Improving a nanobody against a bacterial ribosomal silencing factor, one substitution at a time

The target is the ribosomal silencing factor RsfS from Eubacteriales, and the binder is a nanobody; residues are numbered sequentially along each chain.

Target sequence: MNEKELSKKITGALIDKKGVDIVEIHVGSLTTLADYFILATGTSDRHMQTLADSVEEKMDEVGIAPRNNEERKNTSWILLDYGDVVVNIFDEDSRKLYNLERLWADGDIVRIEELIKEHDN

Starting nanobody, the first reference: QVQLQESGGGLVQAGGSLRLSCAASGYTFSFAIMGWYRQAPGKEREFVAAILDSGHTGYADSVKGRFTISRDNAKNTVYLQMNSLKPEDTAVYYCAAITWRGSVNVYWGQGTQVTVSS

Structure prediction before any mutation:
Amino acid sequence: MNEKELSKKITGALIDKKGVDIVEIHVGSLTTLADYFILATGTSDRHMQTLADSVEEKMDEVGIAPRNNEERKNTSWILLDYGDVVVNIFDEDSRKLYNLERLWADGDIVRIEELIKEHDN
Amino acid sequence: QVQLQESGGGLVQAGGSLRLSCAASGYTFSFAIMGWYRQAPGKEREFVAAILDSGHTGYADSVKGRFTISRDNAKNTVYLQMNSLKPEDTAVYYCAAITWRGSVNVYWGQGTQVTVSS
């Protein structure tokens, strides 16, 4: 499965559980860590867990587990590492503080929510 | 255990320069973000600049073009060169290191005061 297909499944899982401010950043030219970083914001600790669980469930349907399968320690920033795609789920304060969009500003940024709204016409 | 120590803060006149240093121990630069954040009195802590182990950097809009983040792997140290300082840059500056192994861990330094007089 290529990285674009992984990213599409993951962003779909986040959209299905109403993740806020979903962003895909193509970072393959900037780092060897991944090809895509996906960012999302949860409105509560429970919502963040629901977003993470949705991603894990969707990826399990295609037989893919995250490489970081340890218990989540940080309740403000959840990371799911799928190799070519890394998922980052924040609370609102952590999203602003760590500001990964500014760190990765030289990457190609796509706001998936906007594209879906266009299709709902 | 990761430990971070900032230095280089102080009082400077507007238009002046300072260089902040952050020495890290027990830290690997692989897959880690090191960065500078600041907190002015009565405000929330905010992002200033960050650097990856690959050398890729990012800056807040308010400091871009004036501040430069860099690192020296031999000294396990990250720097923030601050030029053309403004009174609005007055804050406590914190170094942070972010690990990405297994789970996200964020380590903070104790902070160093930067005061820019008009």

Every structure and every verdict on binding given here was computed by structure prediction; none was measured in the laboratory.

The first variant carried the substitution threonine 57 to alanine, in CDR2 of the nanobody. It was predicted to be advantageous, and it became the new reference. Thr57 had made only marginal contact with the target's Leu103, and Ala57 did much the same. The contacts therefore explain little of the gain. One possible reason is that threonine's polar hydroxyl had no recorded partner beside this greasy leucine, so a small apolar side chain may suit the spot better.

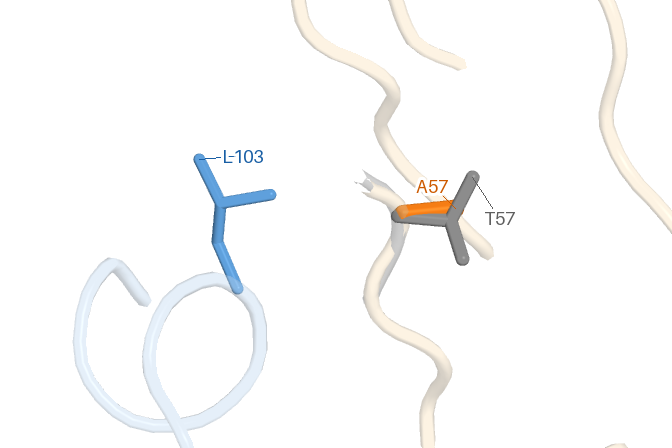
Threonine 57 to alanine beside the target's Leu103, with the old side chain in gray, the new one in orange and the target in blue. Dashes in these pictures mark polar contacts in a single prediction; the text goes by what most predictions agree on, which may be fewer bonds.

Next, with alanine 57 in place, came tryptophan 100 to tyrosine, in CDR3. By the model, this variant was about as likely to bind as the reference, which stayed as it was. Trp100 had packed against Leu33, Phe37 and Leu79 of the target. Tyr100 kept Leu79, gave up the other two, and reached Trp77 and Val86 instead, while the nanobody's His56 lost its packing on the target's Trp104. Both side chains are large and aromatic, which probably explains why one could stand in for the other on this hydrophobic surface.

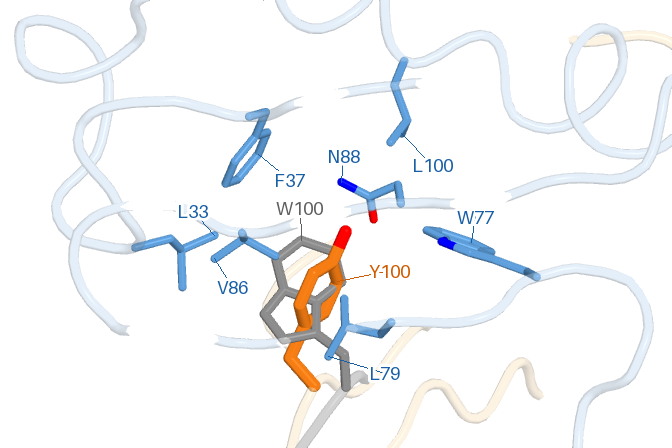
Tryptophan 100 to tyrosine, with the target's Leu33, Phe37, Trp77, Leu79, Val86, Asn88 and Leu100.

The substitution leucine 52 to arginine, in CDR2, was predicted to be tolerated, with no clear change in binding, and it was not carried forward. Leu52 had rested on the target's Trp104. Arg52 held that contact, added Leu103, and formed a salt bridge with Asp106 of the target. Nearby, His56 gained a hydrogen bond to Asp106 but lost its packing on Leu30 and Trp104. The new charge pairing was probably offset by what was lost around it, including leucine's purely apolar character.

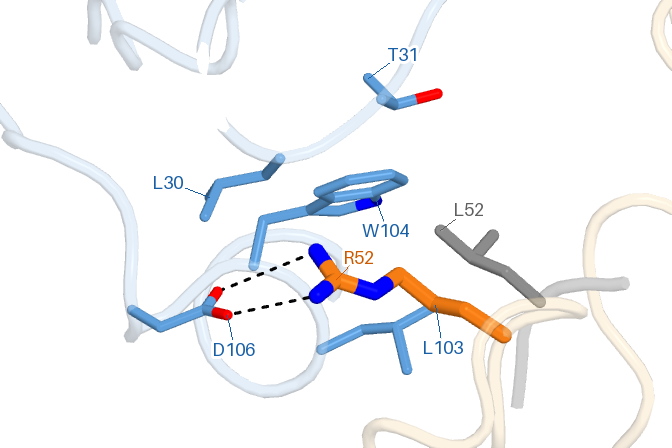
Leucine 52 to arginine, with the target's Leu30, Thr31, Leu103, Trp104 and Asp106.

Glycine 102 to isoleucine, in CDR3, was predicted to diminish binding, so the reference was kept. The backbone of Gly102 had made a hydrogen bond to the target's Asn68. With isoleucine there, that bond was gone, and the new side chain only grazed Asn68, Asn69 and Glu70. Ser54 of the nanobody did gain a hydrogen bond to the backbone of the target's Leu30, but His56 lost its packing on Trp104. A bulky apolar side chain has little to gain from such polar neighbors, which may be why the exchange was a poor one.

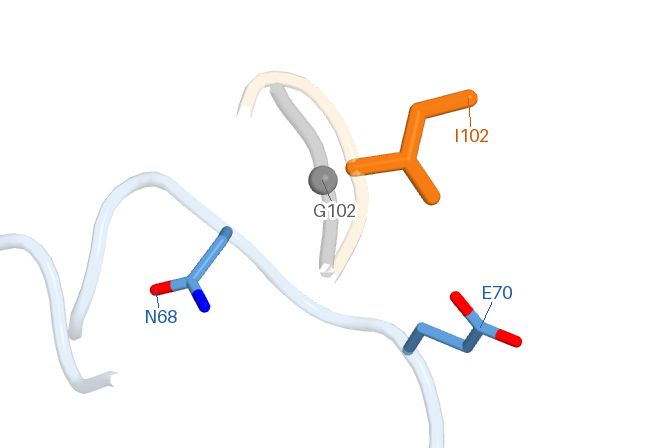
Glycine 102 to isoleucine, near the target's Asn68 and Glu70.

A second substitution at position 52, leucine to tyrosine, was expected to give a much weaker binder, and it was dropped. On paper its contacts looked richer: Tyr52 packed against Phe37, Leu103 and Trp104 of the target, where Leu52 had touched only Trp104, and Ser54 gained a hydrogen bond to the backbone of Leu30. The listed contacts do not account for so large a loss. Tyrosine's rigid ring may be harder to accommodate here than arginine's flexible chain, though that is only a guess.

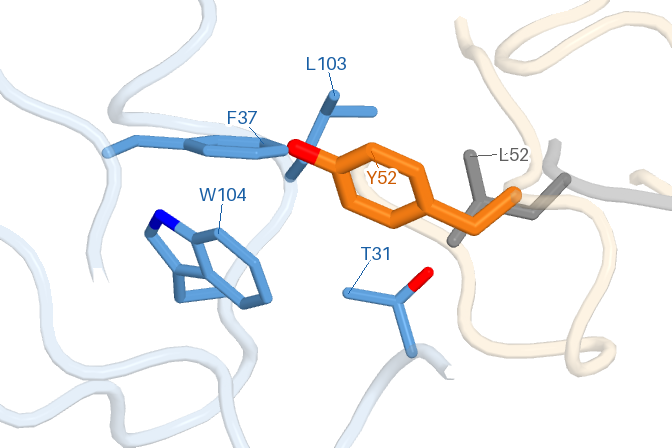
Leucine 52 to tyrosine, with the target's Thr31, Phe37, Leu103 and Trp104.

In the variant with isoleucine 98 to glycine, in CDR3, the modelled interface deteriorated badly, and the reference did not change. Ile98 had packed on two aromatic residues of the target, Trp77 and Tyr98. Glycine has no side chain to offer, and position 98 lost all steady contact. Glu44 in the nanobody's framework picked up a salt bridge with the target's Lys96, but this did not rescue the prediction. The likeliest reason is the loss of apolar surface against those two rings.

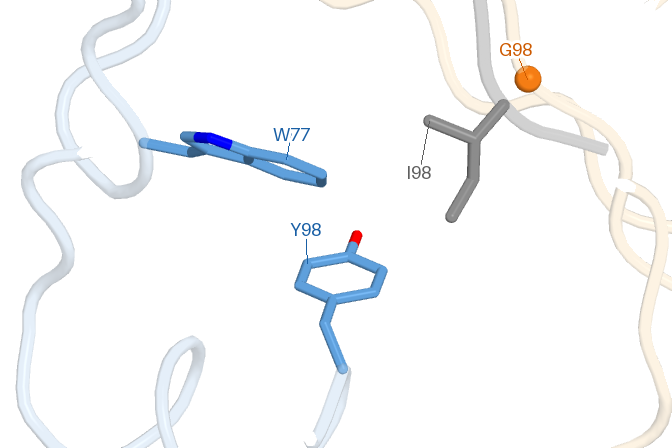
Isoleucine 98 to glycine, facing the target's Trp77 and Tyr98.

Glycine 58 to proline, in CDR2, was predicted to be severely damaging, and the reference stood. Gly58 had only brushed the target's Arg102 and Leu103, whereas Pro58 packed on Leu103. Ile33 and Phe47 of the nanobody also found new packing, on Trp104 and Leu103, and Leu52 reached Leu30. Against this, Phe47 let go of Asn99, and His56 lost its hydrogen bond to the backbone of Leu103. Proline is far stiffer than glycine, so it may have disturbed the local shape of the loop.

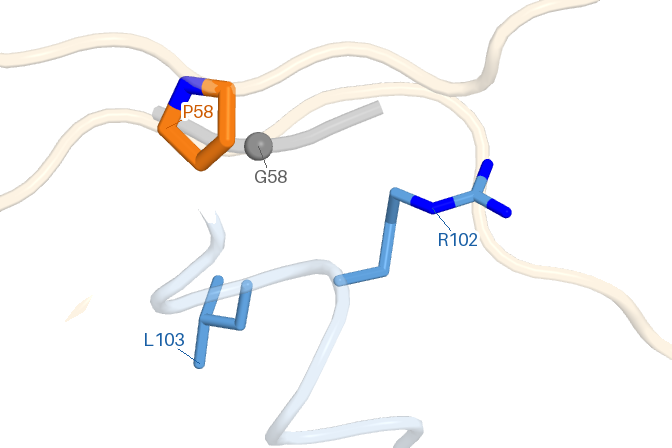
Glycine 58 to proline, beside the target's Arg102 and Leu103.

One position along, tyrosine 59 to tryptophan left predicted binding essentially unchanged, and it was not adopted. Tyr59 sits at the edge of CDR2 and had made only slight contact with the target's Arg102. In the variant, the backbone of residue 59 formed a hydrogen bond to Arg102, but the larger ring itself gained no packing. A side chain with so little to do at the interface can probably be exchanged for another aromatic one at little cost.

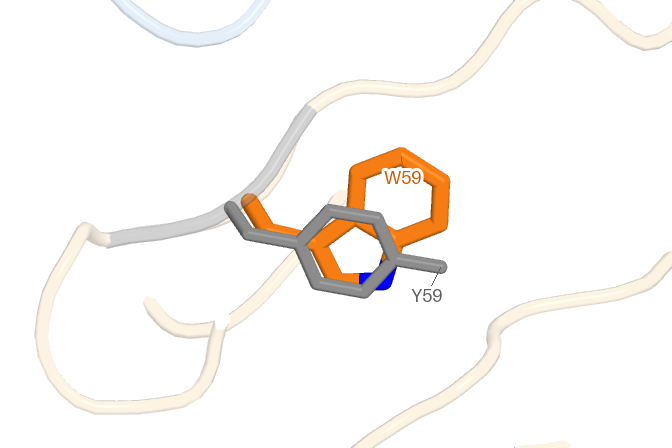
Tyrosine 59 to tryptophan, with no target residue close enough to be drawn.

Valine 104 to threonine, in CDR3, was less likely to bind, by the model, and was set aside. Val104 had packed on the target's Trp77 and Leu79, and Thr104 held neither steadily. Ile98 also lost its contact with Tyr98, and Gly102 lost its backbone hydrogen bond to Asn68. New hydrogen bonds appeared elsewhere, from Asp53 to Thr31 and Thr32 and from Tyr37 to the backbone of Tyr98, without making up the difference. Threonine is close to valine in size but more polar, which suggests that this hydrophobic site disfavors the hydroxyl.

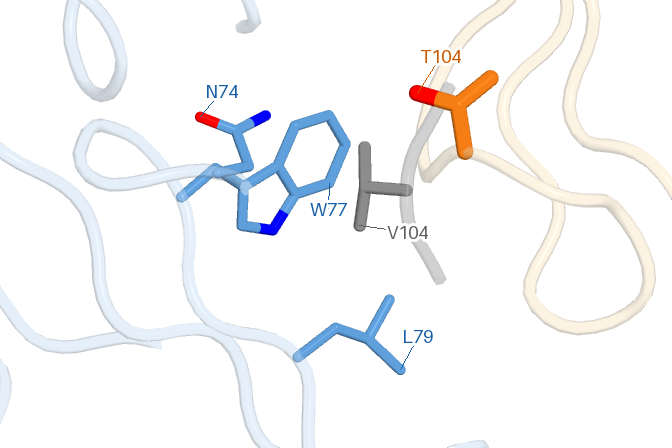
Valine 104 to threonine, with the target's Asn74, Trp77 and Leu79.

Position 58 was revisited with glycine to leucine. This variant was expected to be a far weaker binder, and the reference remained in place. Here the model did not settle on a binding arrangement that could be trusted, so there are no new contacts to interpret. What can be said is that the slight touch of Gly58 on the target's Arg102 and Leu103 was replaced by a much bulkier side chain, and the space there may be too tight for it.

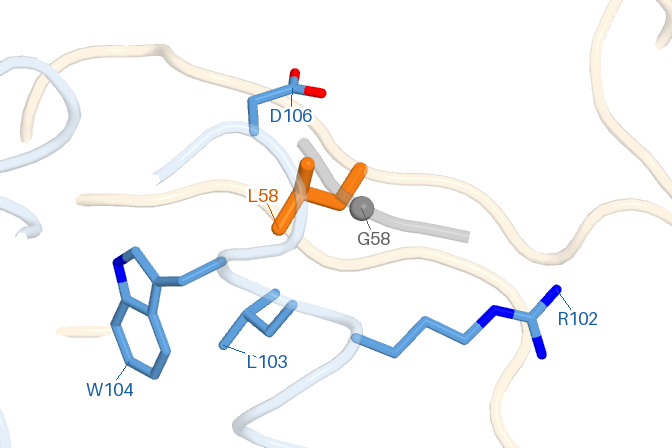
Glycine 58 to leucine, with the target's Arg102, Leu103, Trp104 and Asp106.

Tyrosine 59 to phenylalanine was predicted to be neutral, and the reference was retained. The substitution removes only the hydroxyl, and the new side chain touched the target's Arg102 as lightly as the old one had. Since no contact depended on that hydroxyl, its removal would be expected to matter little.

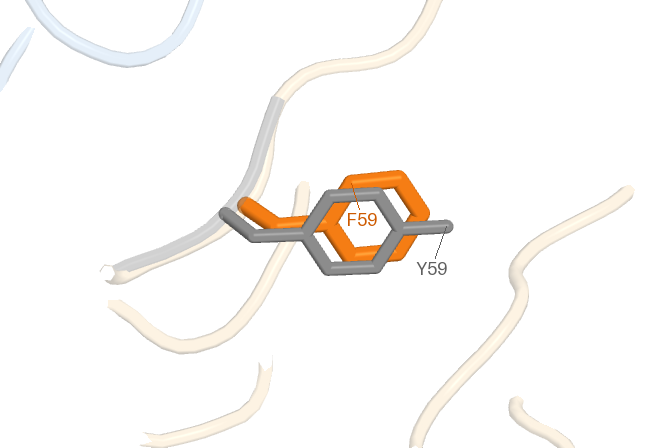
Tyrosine 59 to phenylalanine, with no target residue close enough to be drawn.

At position 104, valine to tyrosine was predicted to diminish binding greatly, and it was rejected. Tyr104 still packed on the target's Trp77 and Leu79 and added Asn74. Asp53 gained a hydrogen bond to Thr31, and Ala50 and Leu52 packed on Leu103 and Leu30. The losses were the backbone hydrogen bond from Gly102 to Asn68 and the packing of His56 on Trp104. Keeping the hydrophobic contacts was evidently not enough, and tyrosine may simply be too big for this site.

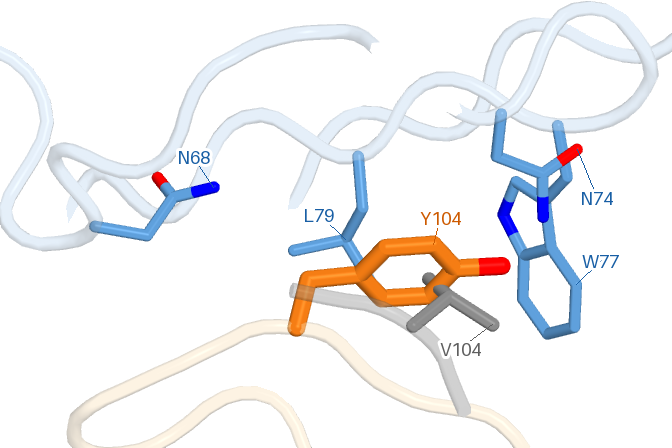
Valine 104 to tyrosine, with the target's Asn68, Asn74, Trp77 and Leu79.

Glycine 58 to aspartate was predicted to be damaging, so the reference again stayed put. Asp58 formed a salt bridge with the target's Arg102 and packed on both Arg102 and Leu103, a clear gain over glycine's faint touch. Yet the whole binding pose shifted. His56 came away from Trp104, Ile98 from Tyr98, and the backbone of Gly102 from Asn68, while Ile33 and Ala50 found new packing. The added charge pair was probably worth less than the contacts given up in the shift.

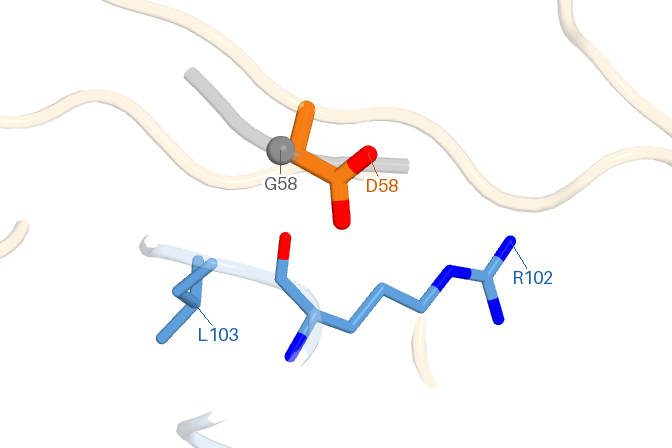
Glycine 58 to aspartate, with the target's Arg102 and Leu103.

Valine 104 to leucine was predicted to boost binding, and this variant became the new reference, now with alanine 57 and leucine 104. Leu104 kept the packing on the target's Trp77 and Leu79, and its backbone formed a hydrogen bond to Glu70. Ala32 moved onto Leu33, Trp100 onto Asp81, and Ser54 made a hydrogen bond to the backbone of Leu30. In exchange, His56 lost Trp104 and Gly102 lost its bond to Asn68. Leucine is slightly larger than valine and just as apolar, which may suit this hydrophobic site.

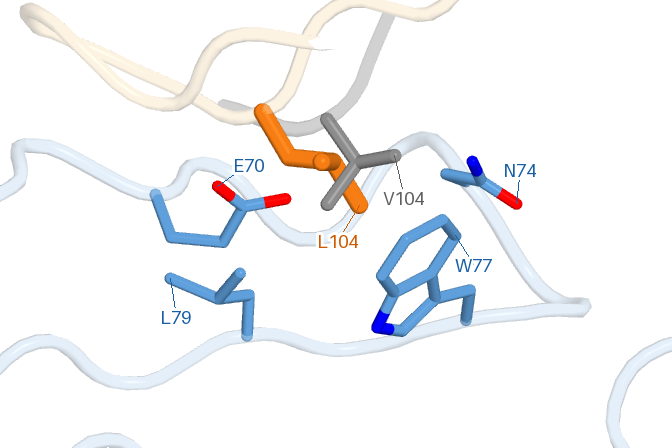
Valine 104 to leucine, with the target's Glu70, Asn74, Trp77 and Leu79.

On this reference, phenylalanine 29 to glycine, in CDR1, was expected to bind about equally well, and it was not carried forward. Neither Phe29 nor Gly29 had steady contact with the target. The one recorded difference was distant: the backbone of Leu104 lost its hydrogen bond to Glu70. A side chain that does not meet the target has little direct part in binding, which fits the flat result.

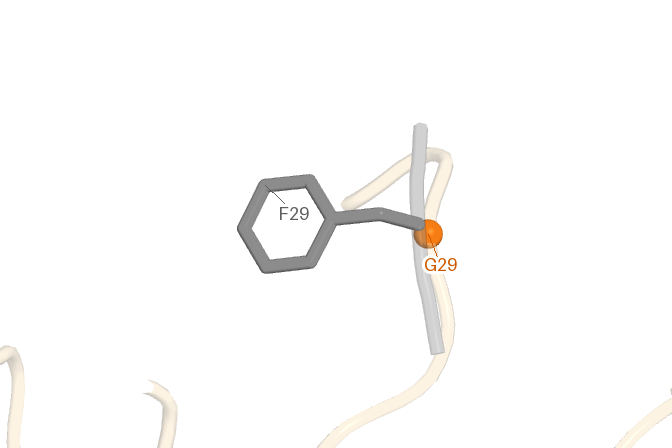
Phenylalanine 29 to glycine, with no target residue close enough to be drawn.

Valine 106 to isoleucine, late in CDR3, was also predicted to make no real difference, and the reference was unchanged. Both side chains packed on the target's Trp77 and Tyr98. Isoleucine is only a little larger and equally apolar, so it probably does the same job against these aromatic rings.

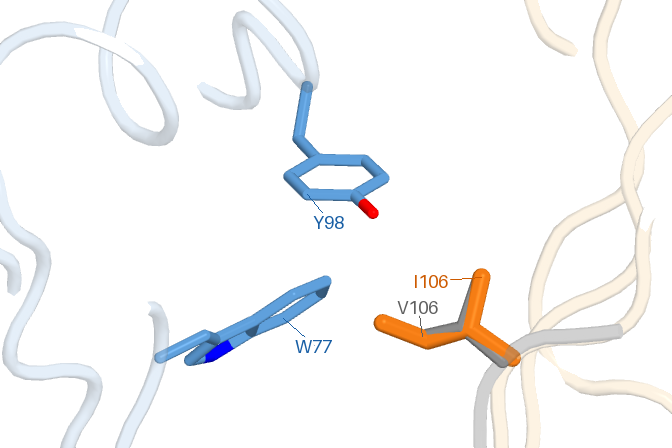
Valine 106 to isoleucine, with the target's Trp77 and Tyr98.

With leucine 52 to valine, the modelled interface improved, and this variant took over as the reference. In the previous reference, Leu52 had packed on Thr31, Leu103 and Trp104 of the target. Val52 exchanged Thr31 for Leu33 and kept the other two, and His56 regained its packing on Trp104. The backbone hydrogen bond from Leu104 to Glu70 was lost. A compact apolar side chain appears to sit well among these hydrophobic residues and may leave more room for its neighbors.

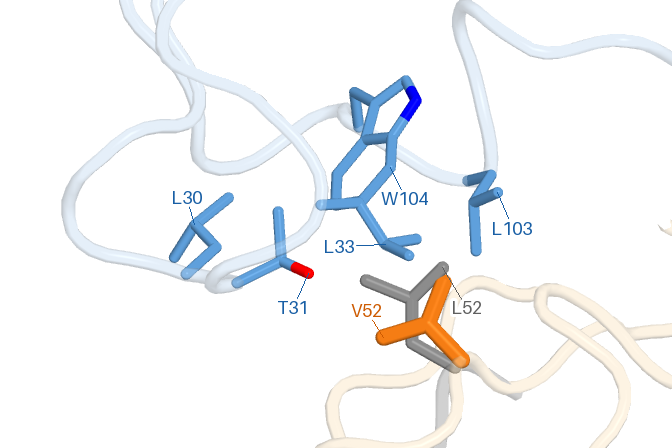
Leucine 52 to valine, with the target's Leu30, Thr31, Leu33, Leu103 and Trp104.

Isoleucine 33 to valine, in CDR1, was predicted to weaken binding, and it was not kept. The contacts barely register why, since both side chains packed on the target's Leu103. Valine is one carbon smaller, so it probably buries less apolar surface against that leucine.

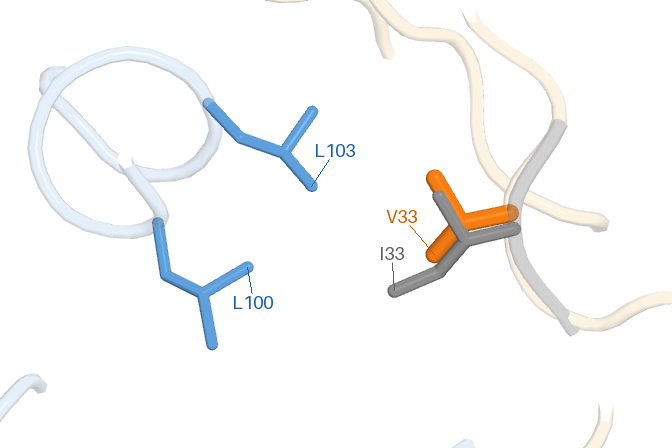
Isoleucine 33 to valine, with the target's Leu100 and Leu103.

Leucine 104 to valine put the original residue back at that position, now alongside alanine 57 and valine 52. It was predicted to be neutral, and leucine 104 was kept. Val104 still packed on the target's Trp77 and Leu79, and its backbone gained a hydrogen bond to Asn74. Trp100 gained a hydrogen bond to Asp81, while Ile98 lost its packing on Tyr98. The earlier advantage of leucine over valine did not show in this setting, so it may depend on what surrounds it.

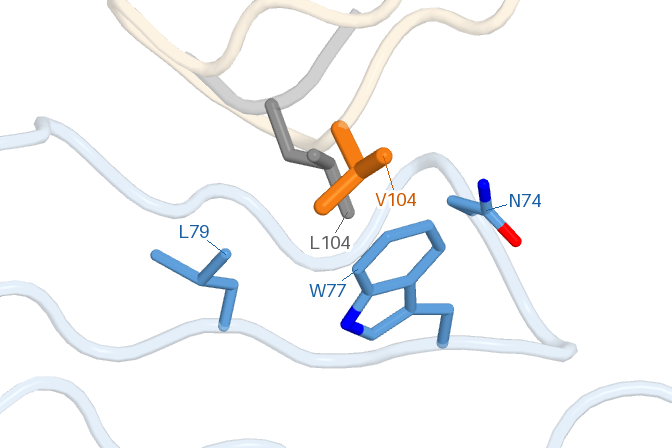
Leucine 104 to valine, with the target's Asn74, Trp77 and Leu79.

The best design overall was therefore the one carrying alanine 57, leucine 104 and valine 52, and it was predicted to be a far stronger binder than the starting nanobody.

Final nanobody: QVQLQESGGGLVQAGGSLRLSCAASGYTFSFAIMGWYRQAPGKEREFVAAIVDSGHAGYADSVKGRFTISRDNAKNTVYLQMNSLKPEDTAVYYCAAITWRGSLNVYWGQGTQVTVSS

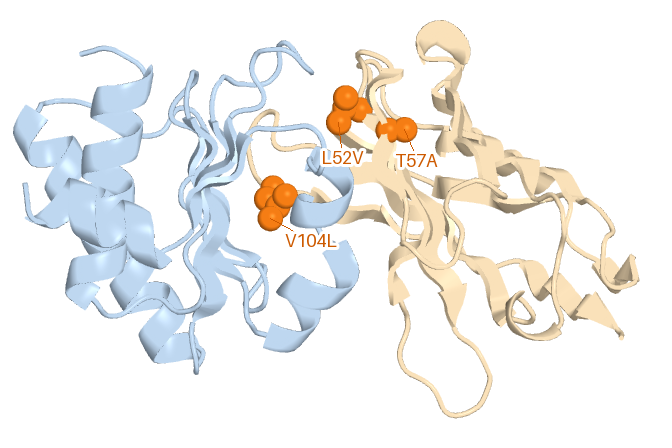
The whole final complex, with the target in pale blue, the nanobody in pale orange and the side chains that differ from the start as orange spheres.

Taken together, the predictions favor a binder that meets this target's hydrophobic surface with apolar side chains of the right size. In CDR3, position 98 needs a real apolar side chain against Trp77 and Tyr98, since glycine was heavily penalized. Position 104 favors valine or leucine on Trp77 and Leu79, with the choice between them unsettled; threonine and tyrosine both did worse. Position 106 accepts valine or isoleucine, and position 100 accepts tryptophan or tyrosine. In CDR1, isoleucine is preferred to valine at position 33, against Leu103. In CDR2, position 52 does best with compact valine near Leu33, Leu103 and Trp104; arginine was no better than leucine, and tyrosine was much worse. Alanine is preferred to threonine at position 57.

Glycine is worth protecting at two places. At position 58, proline, leucine and aspartate all lowered the prediction, even when aspartate gained a salt bridge. At position 102, the only replacement tried, isoleucine, cost a backbone hydrogen bond to Asn68. Positions 29 and 59 appear freer, at least for the few changes tested. Other contacts in the final model were never varied, among them His56 with Leu103 and Trp104, Asp61 with Arg102, and the framework residues Tyr37, Arg45, Phe47 and Trp108, so keeping them is a cautious choice and not a tested lesson. Above all, the predictions advise against judging a substitution by the contacts it adds, because several variants here gained contacts and still fared worse.